Q: The target is a protein-tyrosine-phosphatase from Hyphomicrobiales: MKTVLFLCTGNYYRSRFAEQVFDDRAARLSVPWRATSRALSLERGSGNVGPISRFAADALRRMGLEPSSRLPQQATTADLQRADLVVALKDAEHRPLLAERFSAWSAEHLADVVFWDVDDIDVLDPASALSRIEANVGALCETLRIAPHDRT

The starting minibinder is: MKLTKEKARAVVELAFEMIEIAEEAVRKGEEPFGFTEEELAEIREFARETKEELERTEDEEELEALITNLAVALAQLYGHPGLDAVFRILN

A: Every structure and outcome here reflects a computed prediction, not a lab measurement.

Q: Sort N69Y/L83F into one of three bins: stronger binder, weaker binder, or no change.

A: Weaker binder, by prediction. Binder Asn69 in helix 3 and Leu83 in helix 4 both become aromatic. Neither design is placed reliably on the target, so contacts can't explain the drop. The start remains the reference, the design that new swaps build on and are compared with.

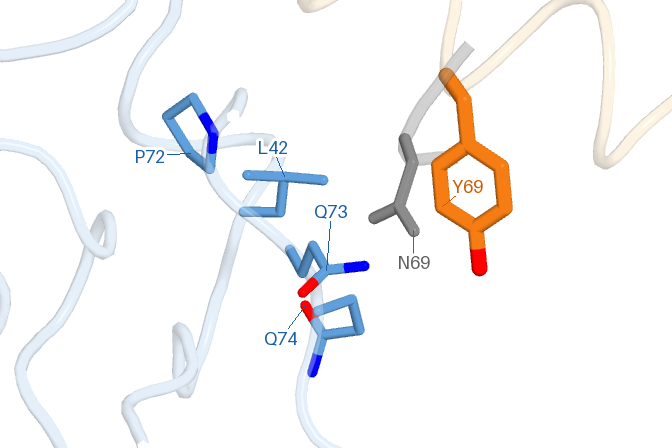
N69Y beside target Leu42, Gln73 and Gln74, with the old side chain gray, the new one orange and target residues blue. Throughout, dashed lines are the polar contacts of just the one model drawn; a bond that most other predictions lack is treated as absent in the text.

Q: What's the likely effect of E20N/E42L/F46H?

A: Likely a gain in binding, and a defined pose emerges. In helix 2, binder Leu42 rests on target Ser69 and binder His46 on target Leu71, while Asn20 in helix 1 makes no lasting contact. Shedding the charge at 42 may ease packing, though no swap is isolated. This becomes the reference.

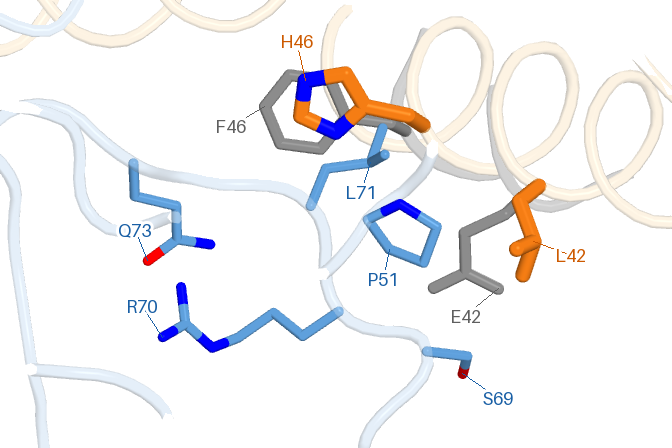
E42L and F46H with target Pro51, Ser69 and Leu71.

Q: G34F/L83M: keep or toss, binding-wise?

A: Keep; predicted binding improves. Binder loop position 34 has no stable contact before or after, and position 83 loses a faint touch on target Ser46. The benefit may be indirect: binder Gln76 now lies against target Val49 and Gly50, hydrogen bonding to the Gly50 backbone. Both swaps carry forward.

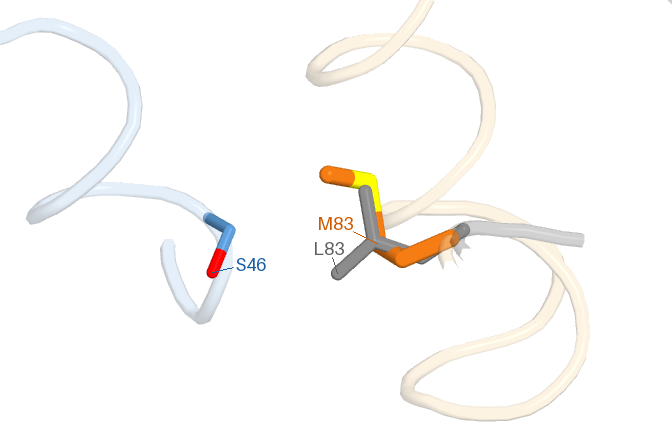
L83M with target Ser46.

Q: True or false: V72D would outperform the reference in binding the target.

A: False, it is predicted to underperform badly. Binder Val72 in helix 3 sits against target Leu42, and with aspartate the pose becomes uncertain. That leucine probably suits a compact, nonpolar neighbor.

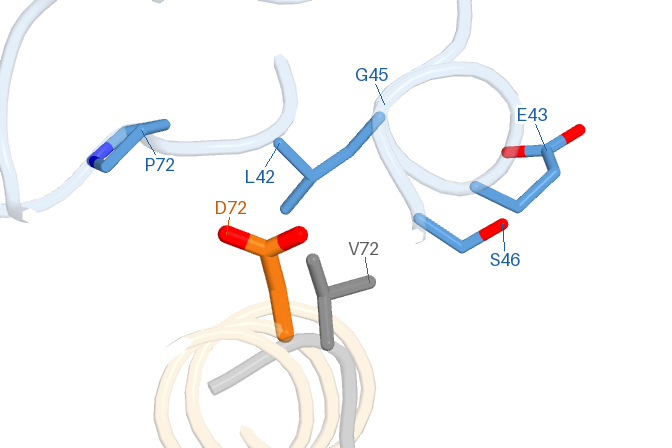
V72D with target Leu42, Glu43 and Ser46.

Q: Statement: binder swap L42Y would impair recognition of the target. True?

A: True, modelled recognition is impaired. Tyrosine keeps leucine's contact with target Ser69 and adds target Pro51, but binder Gln76 stops packing against target Gly50. The larger ring may nudge the binder out of position.

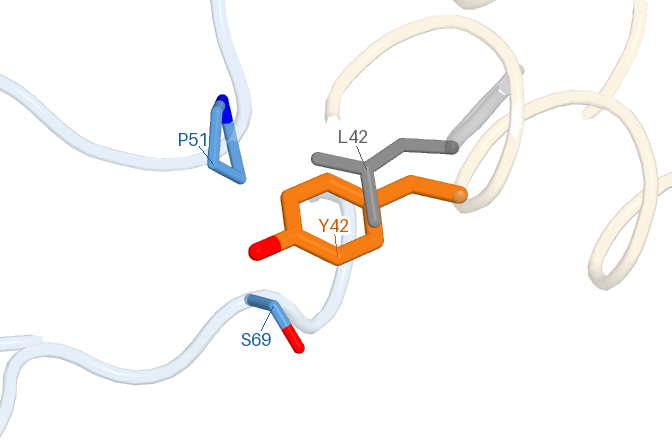
L42Y with target Pro51 and Ser69.

Q: Up, down, or flat: how does E62G/Q76E affect binding?

A: Down sharply in the prediction, with no reliable pose. In the reference, binder Glu62 touches and hydrogen bonds to target Thr76, while binder Gln76 lies along target Asn48, Val49 and Gly50. Glycine removes a side chain and may loosen helix 3; glutamate cannot donate glutamine's hydrogen bond to the Gly50 backbone. Either could be responsible.

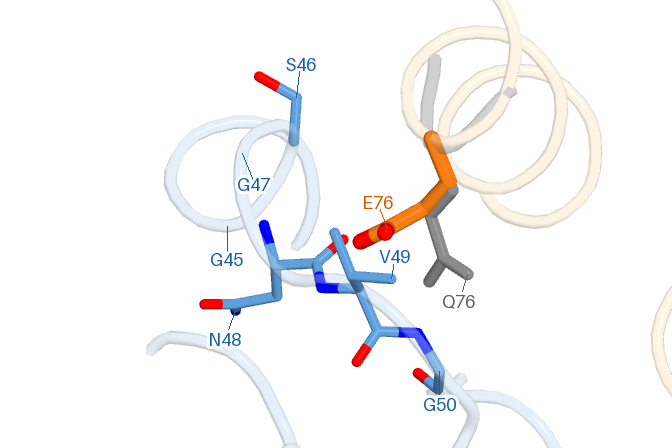
Q76E, overlaid on the reference pose, with target Asn48, Val49 and Gly50.

Q: Which bin for E61L/A65Q: stronger, weaker, or unchanged?

A: A much weaker predicted binder, with uncertain placement. Binder Glu61 in helix 3 meets target Thr76 and Thr77, hydrogen bonding to the latter's side chain and backbone, which leucine's side chain cannot do. Binder Ala65 nestles against target Gln74, where glutamine may not fit.

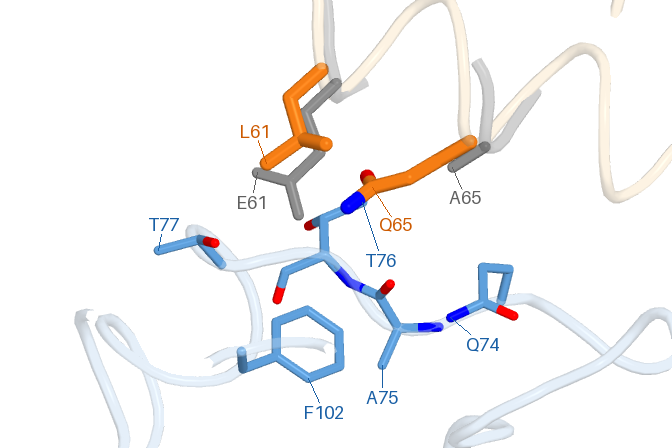
E61L and A65Q, overlaid on the reference pose, with target Gln74, Thr76 and Thr77.

Q: What's the likely effect of E39D/L63K?

A: A predicted gain in binding. Neither binder position, 39 in helix 2 or 63 in helix 3, holds a target contact before or after. Binder Met83 now reaches target Ser46, but the contacts leave the cause unclear. This is the new reference.

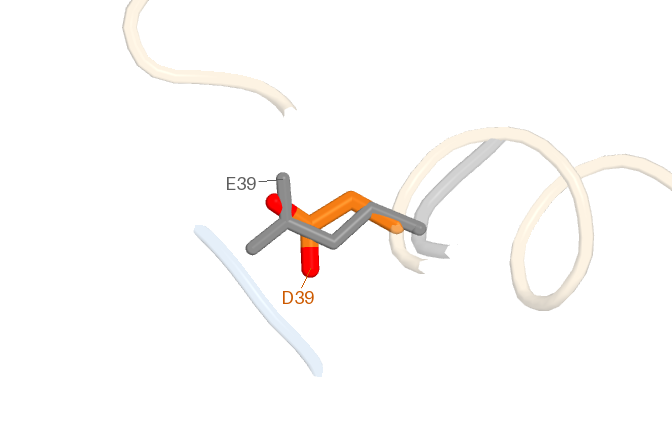
E39D, with no target residue near enough to draw.

Q: E62W/A65E/A75L: keep or toss?

A: Toss; computed binding worsens greatly and the pose is unresolved. Binder Glu62, Ala65 and Ala75 lie against target Thr76, Gln74 and Ser46, respectively. All three swaps add bulk along helix 3, so crowding is plausible.

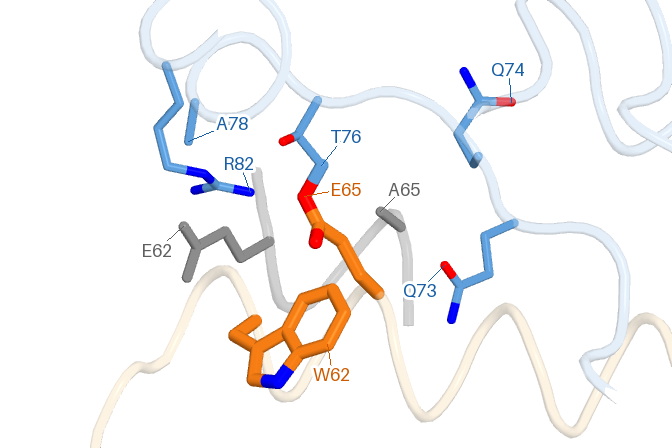
E62W and A65E with target Gln74 and Thr76.

Q: True or false: A65V/T68R would outperform the reference.

A: False, it is expected to bind far worse, with no settled placement. Binder Ala65 meets target Gln74, and binder Thr68 meets target Leu42. Branched valine may crowd the first site, and long, charged arginine may suit the second poorly.

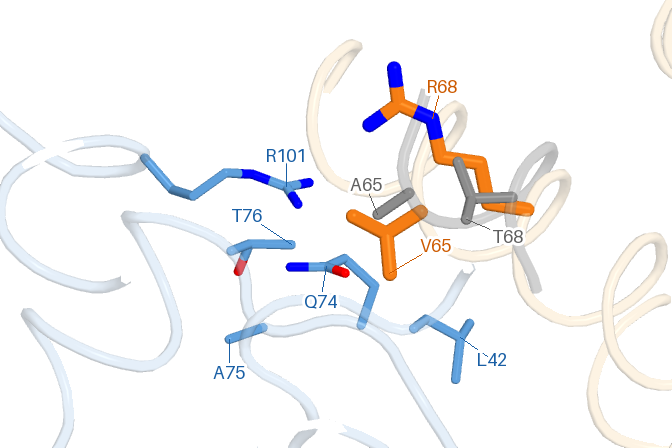
A65V and T68R with target Leu42, Gln74 and Arg101.

Q: Statement: K63R would impair recognition. True?

A: True, predicted recognition suffers. Both side chains are positive, and neither steadily touches the target. Binder Phe35 loses target Val49 and binder Leu42 loses target Ser69, for reasons the contacts don't reveal.

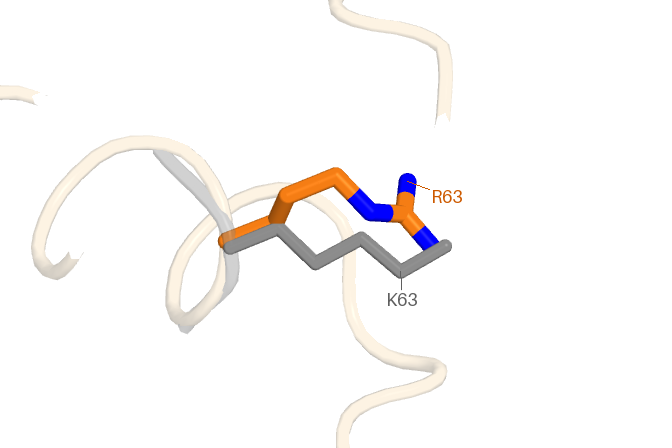
K63R, with no target residue within drawing range.

Q: Up, down, or flat for H46W/V72Q?

A: Far down, as modelled, and the binder has no dependable pose. Both positions face leucines: binder His46 meets target Leu71, and binder Val72 meets target Leu42. Tryptophan may be too large, or glutamine too long and polar.

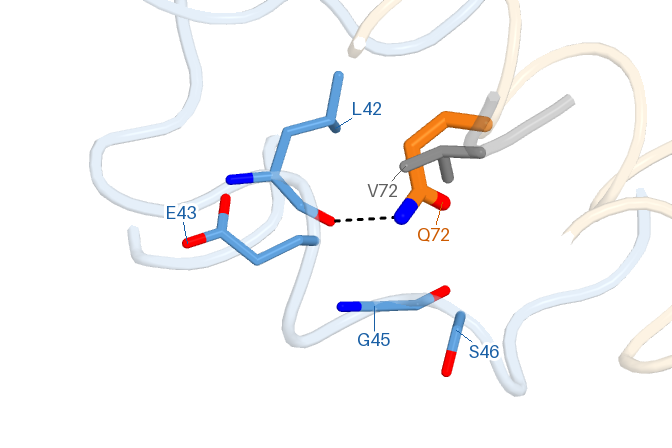
V72Q with target Leu42, Glu43 and Ser46.

Q: Sort I43T/E61A/V72I: stronger, weaker, or no change?

A: Much weaker by prediction, with the placement in doubt. Binder Ile43 in helix 2 only grazes target Leu71. Alanine at 61 forfeits the hydrogen bonds to target Thr77, and isoleucine at 72 adds bulk against target Leu42. The missing bonds are a plausible cause, but the effects can't be separated.

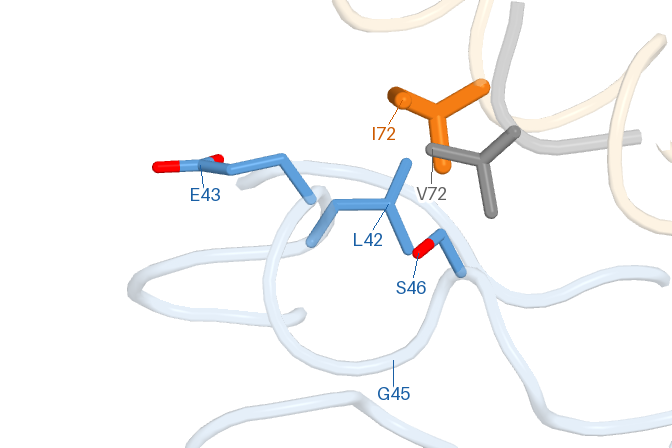
V72I with target Leu42, Gly45 and Ser46.

Q: What's the likely effect of Q76H/M83F?

A: A large predicted loss, although a pose survives. Binder His76 keeps target Asn48 and the Gly50 backbone bond, but trades packing against Val49 and Gly50 for target Pro72. Binder Phe83 touches target Ser46, as methionine does. Binder Phe35 shifts from target Val49 to Gly50, and binder Ile43 settles against target Leu71. Losing the hold on Val49 may matter.

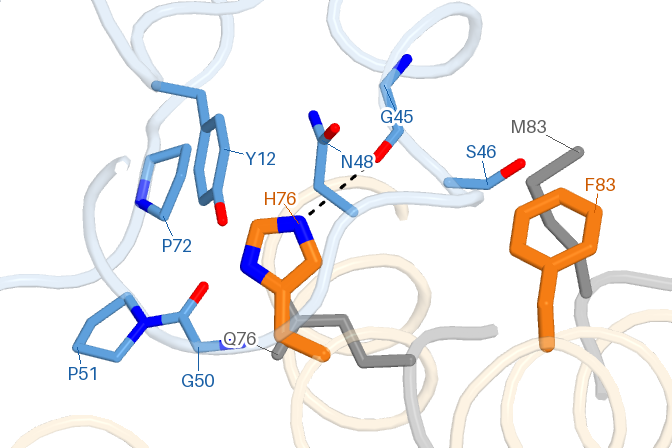
Q76H and M83F with target Ser46, Asn48, Gly50 and Pro72.

Q: I43Y: keep or toss?

A: Keep; predicted binding improves greatly. Where isoleucine only brushes target Leu71, binder Tyr43 rests against it and hydrogen bonds to the target's Gly50 backbone. The ring seems to supply reach and the hydroxyl an anchor, outweighing binder Met83's lost contact with target Ser46. This becomes the reference.

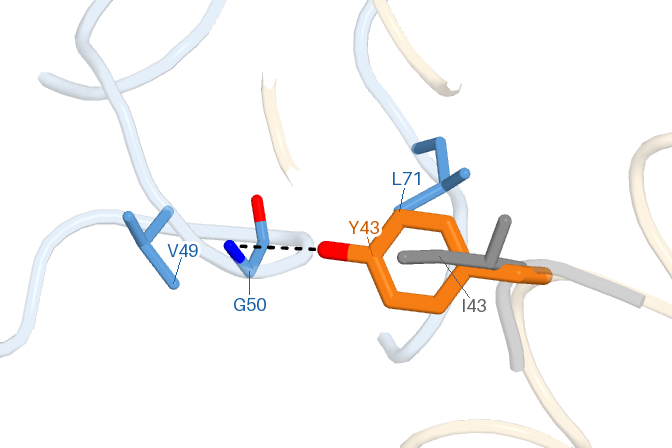
I43Y with target Val49, Gly50 and Leu71.

Q: True or false: L42A/H46V/A73E would outperform the reference.

A: False, its computed binding falls far short, with no clear pose. In the reference, binder Leu42 covers target Pro51 and Ser69, and binder His46 meets target Leu71, which binder Ala73 in helix 3 skims. Shrinking the first two probably removes packing, while glutamate brings charge near that leucine.

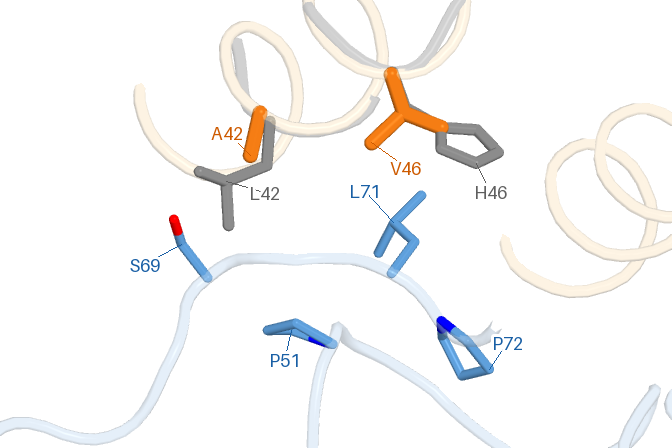
L42A and H46V, overlaid on the reference pose, with target Pro51, Ser69 and Leu71.

Q: Statement: Y43M would impair recognition. True?

A: True, and severely in the prediction. Methionine keeps neither the bond to target Gly50 nor the contact with target Leu71. Binder Leu42 loses target Pro51, and binder Gln76 gives up packing against target Val49 and Gly50, despite a new bond to the target's Asn48 backbone. Hydrophobicity alone appears insufficient at 43.

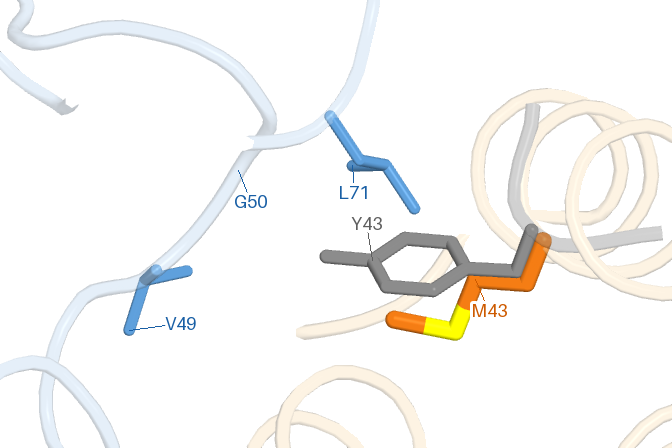
Y43M with target Val49, Gly50 and Leu71.

Q: Which design is best overall?

A: The one carrying E20N/G34F/E39D/E42L/I43Y/F46H/L63K/L83M. It has a confidently modelled interface and is predicted to bind far better than the start.

Its sequence is: MKLTKEKARAVVELAFEMINIAEEAVRKGEEPFFFTEEDLALYREHARETKEELERTEDEEEKEALITNLAVALAQLYGHPGMDAVFRILN

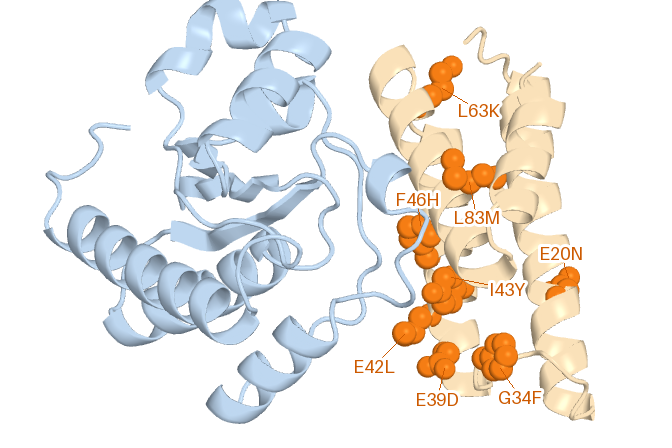
The final complex, with the target pale blue, the binder pale orange and side chains that differ from the start as orange spheres.

Q: What does this target want from a binder?

A: The predictions favor an interface carried by helices 2 and 3, helped by binder loop residue Phe35 on target Val49. In helix 2, they favor tyrosine at 43, bridging the target's Gly50 backbone and Leu71, a midsized nonpolar leucine at 42 against target Pro51 and Ser69, and histidine at 46 against target Leu71.

In helix 3, they favor polar anchors: binder Glu61 bonding to target Thr77, binder Asn69 to the target's Gln74 backbone, and binder Gln76 to the target's Gly50 backbone, with binder Glu62 resting on target Thr76. Between these lie compact side chains: binder Thr68 and Val72 against target Leu42, and binder Ala65 and Ala75 against target Gln74 and Ser46.

Single swaps argue against aspartate at binder position 72, tyrosine at 42, methionine at 43 and arginine at 63. Combined swaps suggest, less firmly, avoiding added bulk at 65, 68 and 75, or replacing the anchors at 61 and 76.